Scientist: A valine on a target loop lies among several binder side chains at this site. The target is a CDI immunity protein domain-containing protein from Lachnospiraceae, and the minibinder has 65 residues.

Target sequence: MNNDDKIFEILENQREFDRYFLKKCPRDAVAETFTEYVNSNCFLELLDKMKNKTSDWNVGYGMLFPEDFDDPDNPDDEENIGENNICFFSGPDYDDVEDIIGYEEFYKYLVPACEFYLEHRHPEHKEIVEQKLKEIREAYGLK

Starting design: SRRPKLSAEQIEVQKEEIEDAIELITEFMEKHEGTMSEEVRDSLEKILSIDRKLLQTLYEEEAEL

How do they meet?

Colleague: The binder's N-terminal loop lies across the target's strands and loops. Its two helices reach from that valine, V59, to a target helix bearing I7, L11 and R15. All structures and binding effects here are computed, with no experimental test.

Scientist: What do binder substitutions Q10→W in helix 1 and L44→Y in helix 2 do?

Colleague: The design is predicted to bind much more weakly. Binder Q10 only grazes target W57, while L44 rests against target I7 and L11. The new complex cannot be modeled reliably, so crowding by the larger rings is only a guess.

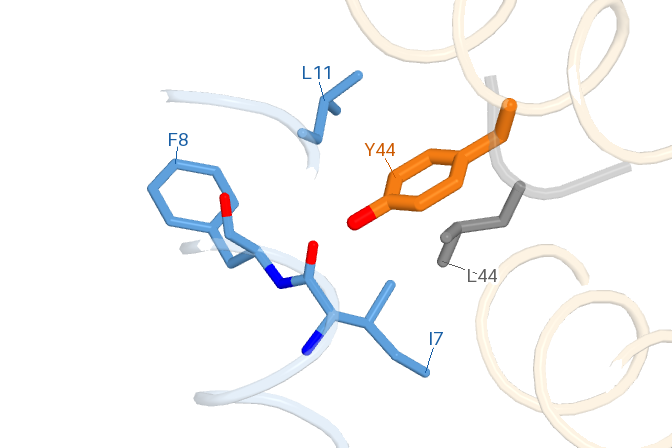
Binder L44→Y near target I7, F8 and L11, with the old side chain gray, the new one orange and target residues blue. Each close-up shows one of several predicted models, with close polar atoms joined by dashes; some don't hold up in repeat predictions, and the text doesn't count them.

Scientist: And R3→Q in the loop, with Q14→M in helix 1?

Colleague: Predicted binding is greatly reduced. Binder R3 forms a salt bridge with target D96 and hydrogen bonds to the target backbone at V59, G91 and D93. Uncharged glutamine loses the bridge and bonds to the backbone of target N58 and G60 instead. Binder M14 touches target V59 but cannot make Q14's hydrogen bond to its backbone. Either substitution could be responsible.

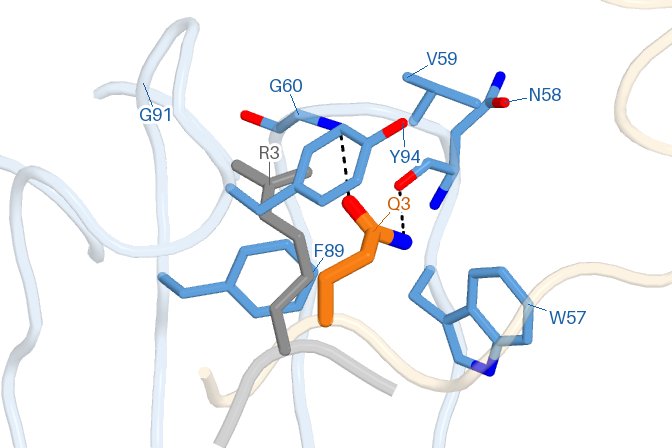
Binder R3→Q among target N58, V59, G60, F89 and Y94.

Scientist: What about L6→F in the loop and T57→V in helix 2?

Colleague: The pair is predicted to weaken binding. Binder F6 keeps leucine's contacts with target N58 and V59 and adds W57. Binder V57 stays against target V59 but, lacking threonine's hydroxyl, loses the hydrogen bond to the backbone of target P92. Binder R2 also loses hydrogen bonds, so the cost may be shared.

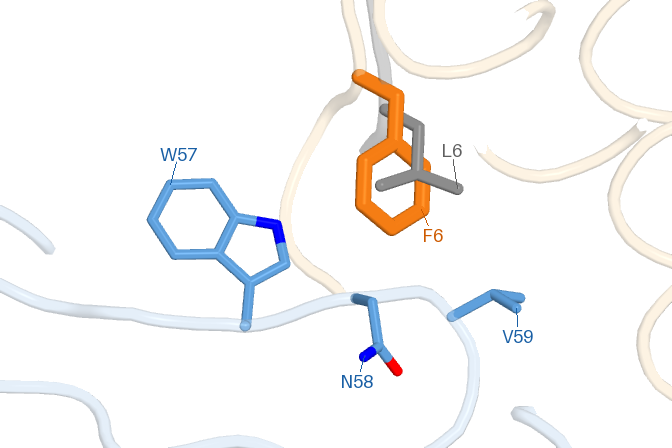
Binder L6→F beside target W57, N58 and V59.

Scientist: How do Q14→Y and L24→Q, both in helix 1, fare?

Colleague: Predicted binding is reduced. Binder Y14 lies against target N58 and V59 without glutamine's backbone hydrogen bond. Binder L24 sits against target N3 and I7, which Q24 hardly reaches. A polar amide is probably a poorer partner for that isoleucine.

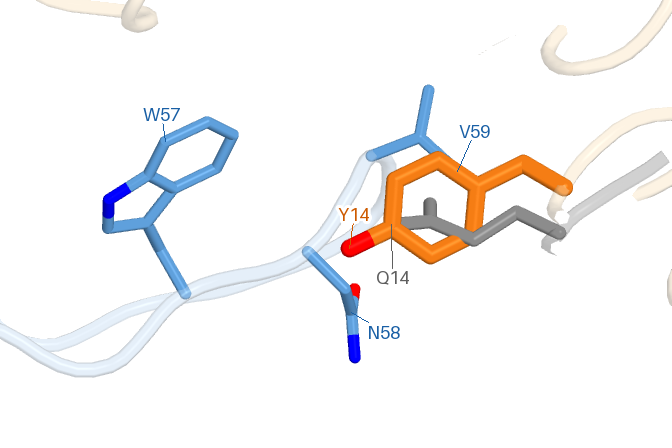
Binder Q14→Y with target W57, N58 and V59.

Scientist: Suppose the design has L6→D, with L58→Y in helix 2.

Colleague: That is predicted to be strongly deleterious. Both binder leucines contact target V59, and L6 also meets target N58. No dependable arrangement emerges for the new design, though a charge and a bulky ring could each disturb the nonpolar cover around the valine.

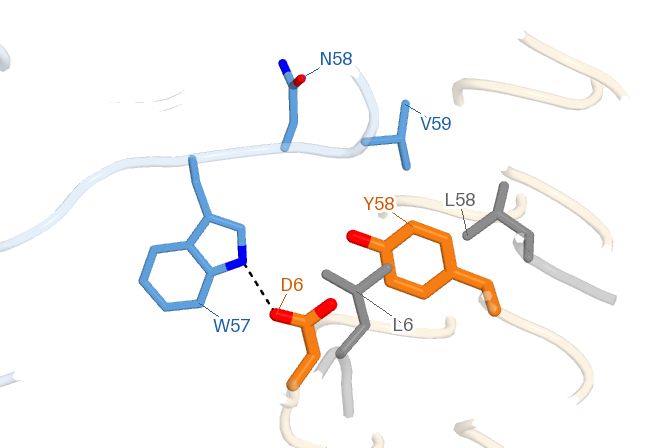
Binder L6→D and L58→Y around target W57, N58 and V59.

Scientist: What happens with F28→E in helix 1 and L58→F?

Colleague: They are predicted to weaken binding sharply. Binder F28 lies across target D4, I7 and F8, and L58 touches target V59. Glutamate would remove a hydrophobic ring and put a negative charge near target D4. That is a plausible cost, but the new placement is too uncertain to show it, and F58 may contribute.

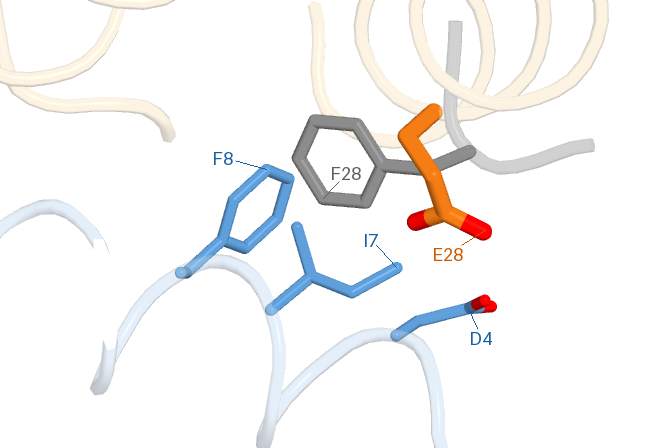
Binder F28→E next to target D4, I7 and F8.

Scientist: And I47→E with K53→H, both in helix 2?

Colleague: This design is predicted to bind more weakly. Binder I47 brushes target L11, whereas E47 finds no lasting partner. Binder H53 touches target P92 as lysine does, and binder L6 slips off target N58. These small shifts explain little, though a carboxylate may be unwelcome near the target leucine.

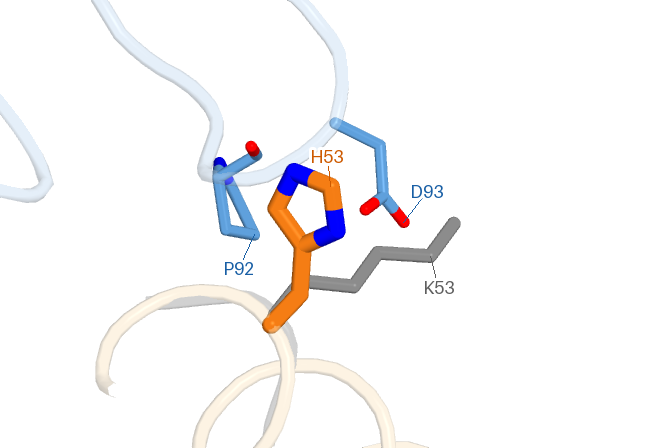
Binder K53→H beside target P92 and D93.

Scientist: What do P4→W in the loop and I47→W give?

Colleague: Predicted binding is essentially unchanged, so the starting sequence remains the working design. Binder W4 keeps proline's contacts with target W57, L64, F69 and F89 and adds E98. Binder W47 reaches well beyond isoleucine, covering target I7, I10 and L11. Binder R3 gains contacts too, but R2 loses its hold on target F69 and the backbone of E78 and E79, so gains and losses may cancel.

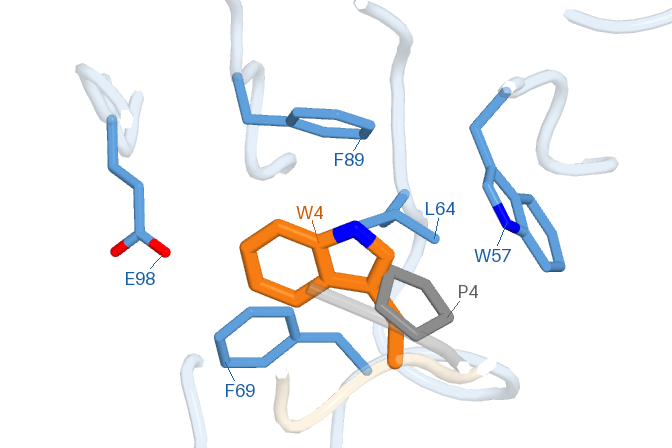
Binder P4→W among target W57, L64, F69, F89 and E98.

Scientist: How about R2→M and R3→H in the loop?

Colleague: Together they are predicted to be deleterious. Binder R2 has a salt bridge to target E98 and hydrogen bonds to the backbone of E78 and E79, whereas M2 merely touches E98. Binder H3 keeps only the contact with target F89, losing the bridge to D96. Arginine's charge and hydrogen bond donors seem to suit this acidic region, though the two positions cannot be separated here.

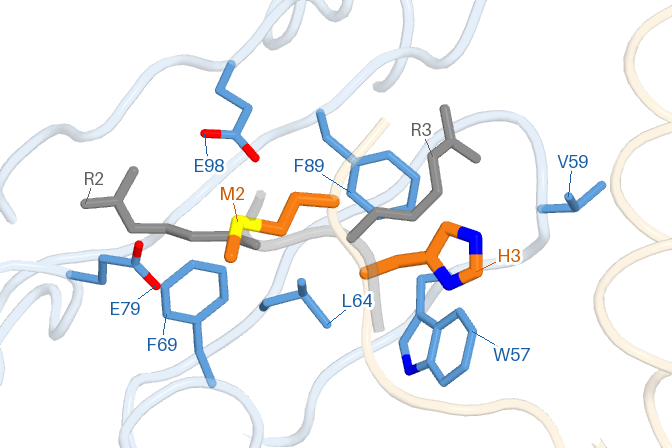
Binder R2→M and R3→H near target F69, E79, F89 and E98.

Scientist: What is the effect of Q14→K with E61→M, near the end of helix 2?

Colleague: Much weaker binding is predicted. Binder K14 bonds to target N58 in place of the V59 backbone, and binder L6 loses contact with both. Binder position 61 only skims target Y94 either way. Methionine, tyrosine and lysine at position 14 all lose the same hydrogen bond, which suggests it matters, although each comes with another substitution.

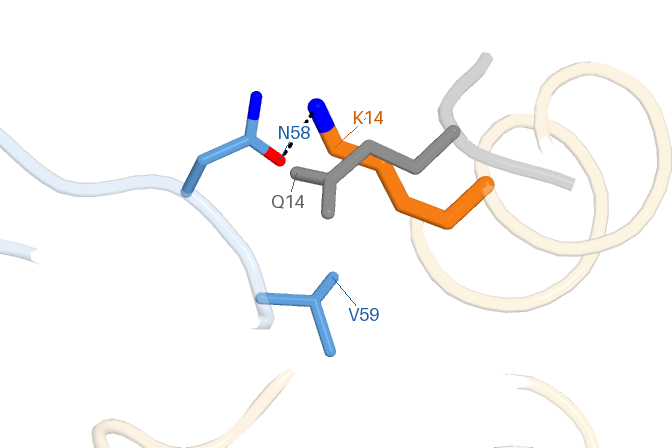
Binder Q14→K with target N58 and V59.

Scientist: And L6→F paired with L24→F?

Colleague: Predicted binding is greatly reduced. Binder F6 again adds target W57, and F24 meets target N3 and I7 just as leucine does. Binder Q14 loses its contact with target N58, while V40 gains one with target F8. The contacts do not account for so large a drop.

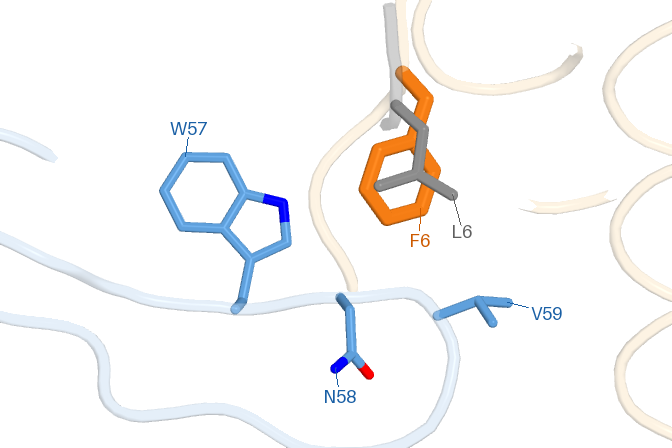
Binder L6→F near target W57, N58 and V59.

Scientist: What about S43→E and E61→F in helix 2?

Colleague: They are predicted to be about neutral and are not kept. Binder S43 scarcely reaches target L11 and R15, while E43 rests on L11 and forms a salt bridge with R15. Binder F61 trades a faint contact with target Y94 for one with V59. The new charge pair brings no evident net gain.

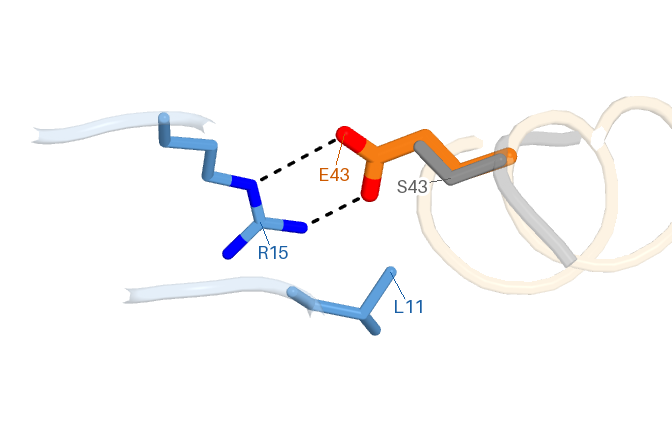
Binder S43→E beside target L11 and R15.

Scientist: How does A21→M in helix 1 do with S43→D?

Colleague: This design is predicted to bind more tightly and becomes the working design. Binder A21 has no stable contact, but the longer methionine reaches target I10. Binder D43 forms a salt bridge with target R15, and binder E61 gains a hydrogen bond to target Y94. Since E43 also makes that bridge, the difference may lie in the added hydrophobic contact, aspartate's shorter reach or the retained E61.

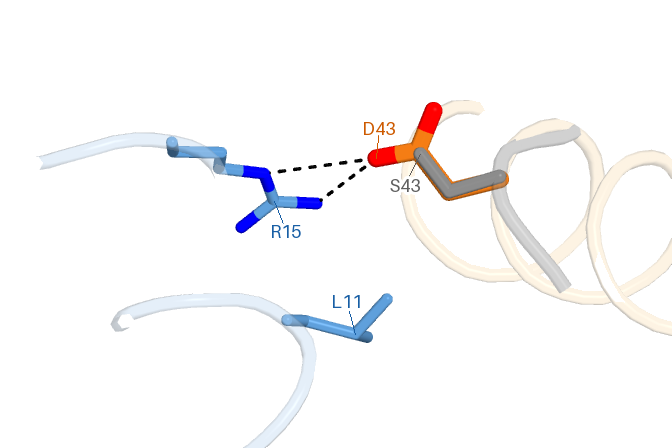
Binder S43→D beside target L11 and R15.

Scientist: From there, what do V40→D and L54→N in helix 2 do?

Colleague: Predicted binding is improved, and both join the working design. Binder V40 is only marginally in touch with target L11 and R15, whereas D40 lies against L11 and pairs with R15, alongside binder E39 and D43. Binder N54 keeps leucine's contact with target V59 but not P92, and T57 loses its hydrogen bond to that proline. The acidic cluster around the arginine plausibly outweighs these losses, though neither substitution appears alone.

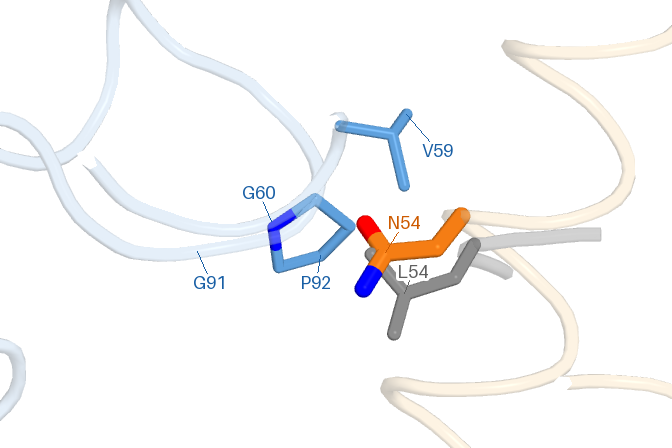
Binder L54→N among target V59, G60, G91 and P92.

Scientist: And L6→F on this design, with E60→R in helix 2?

Colleague: Predicted binding is about the same, so neither is carried forward. Binder L6 now touches target W57 and V59, and F6 adds N58. Binder E60 has no regular partner, while R60 forms a salt bridge with target D93. However, binder E61 ends up close to that same aspartate, and their repulsion may offset the gain.

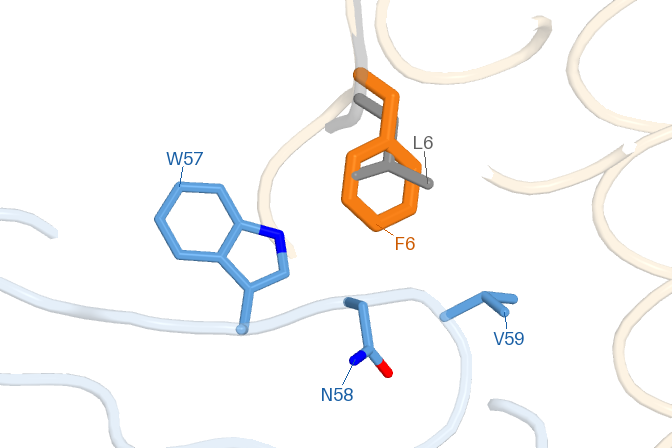
Binder L6→F with target W57, N58 and V59.

Scientist: What comes of R3→Q with E61→Q?

Colleague: The pair is predicted to be roughly neutral, and the working design stands. Here binder R3 only touches target V59 and bonds to its backbone, while Q3 rests against target Y94. Neither residue at binder position 61 holds a contact. R3 already lacks its bridge to target D96, so it may have less to lose, or the earlier drop with R3→Q may owe more to Q14→M.

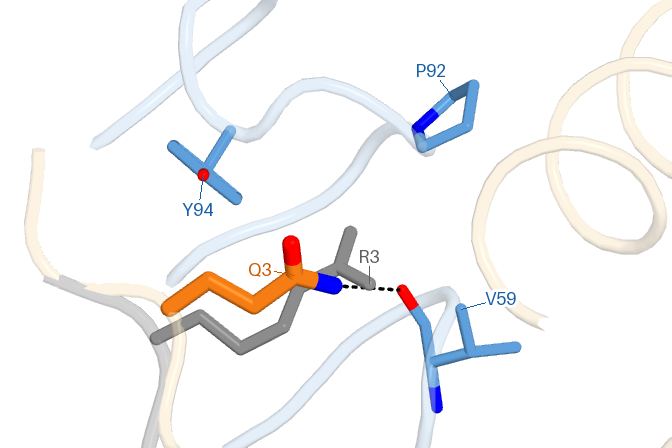
Binder R3→Q near target V59, P92 and Y94.

Scientist: Which design is best overall?

Colleague: The one carrying A21→M, V40→D, S43→D and L54→N. It is predicted to bind much more tightly than the start, and its interface is modeled with confidence.

Final design: SRRPKLSAEQIEVQKEEIEDMIELITEFMEKHEGTMSEEDRDDLEKILSIDRKNLQTLYEEEAEL

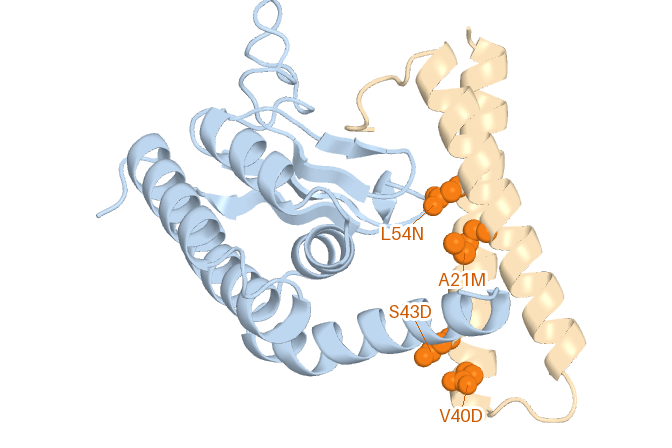
The final complex, with the target pale blue, the binder pale orange and side chains that differ from the start as orange spheres.

Scientist: So what does this target want from a binder?

Colleague: Along the target helix, the predictions favor acidic binder residues at 39, 40 and 43 around target R15. Beside them, hydrophobic binder M21, L24, I25, F28 and L44 cover target I7, F8, I10 and L11, while binder K31 and H32 give target D4 polar partners. At target V59, they favor binder Q14 bonding to the backbone, with L6, T57 and L58 close around and a polar asparagine accepted at 54. In the binder loop, R2 pairs with target E98 and P4 sits against target W57, L64 and F69, while position 3 looks more forgiving in the final design.

Because the substitutions come in pairs, what to avoid is an inference. The predictions disfavor designs that replace Q14 or both loop arginines, put acids at 6, 28 or 47, make 24 polar, or swap leucine for an aromatic ring at 24, 44 or 58. Added contact alone does not ensure tighter predicted binding.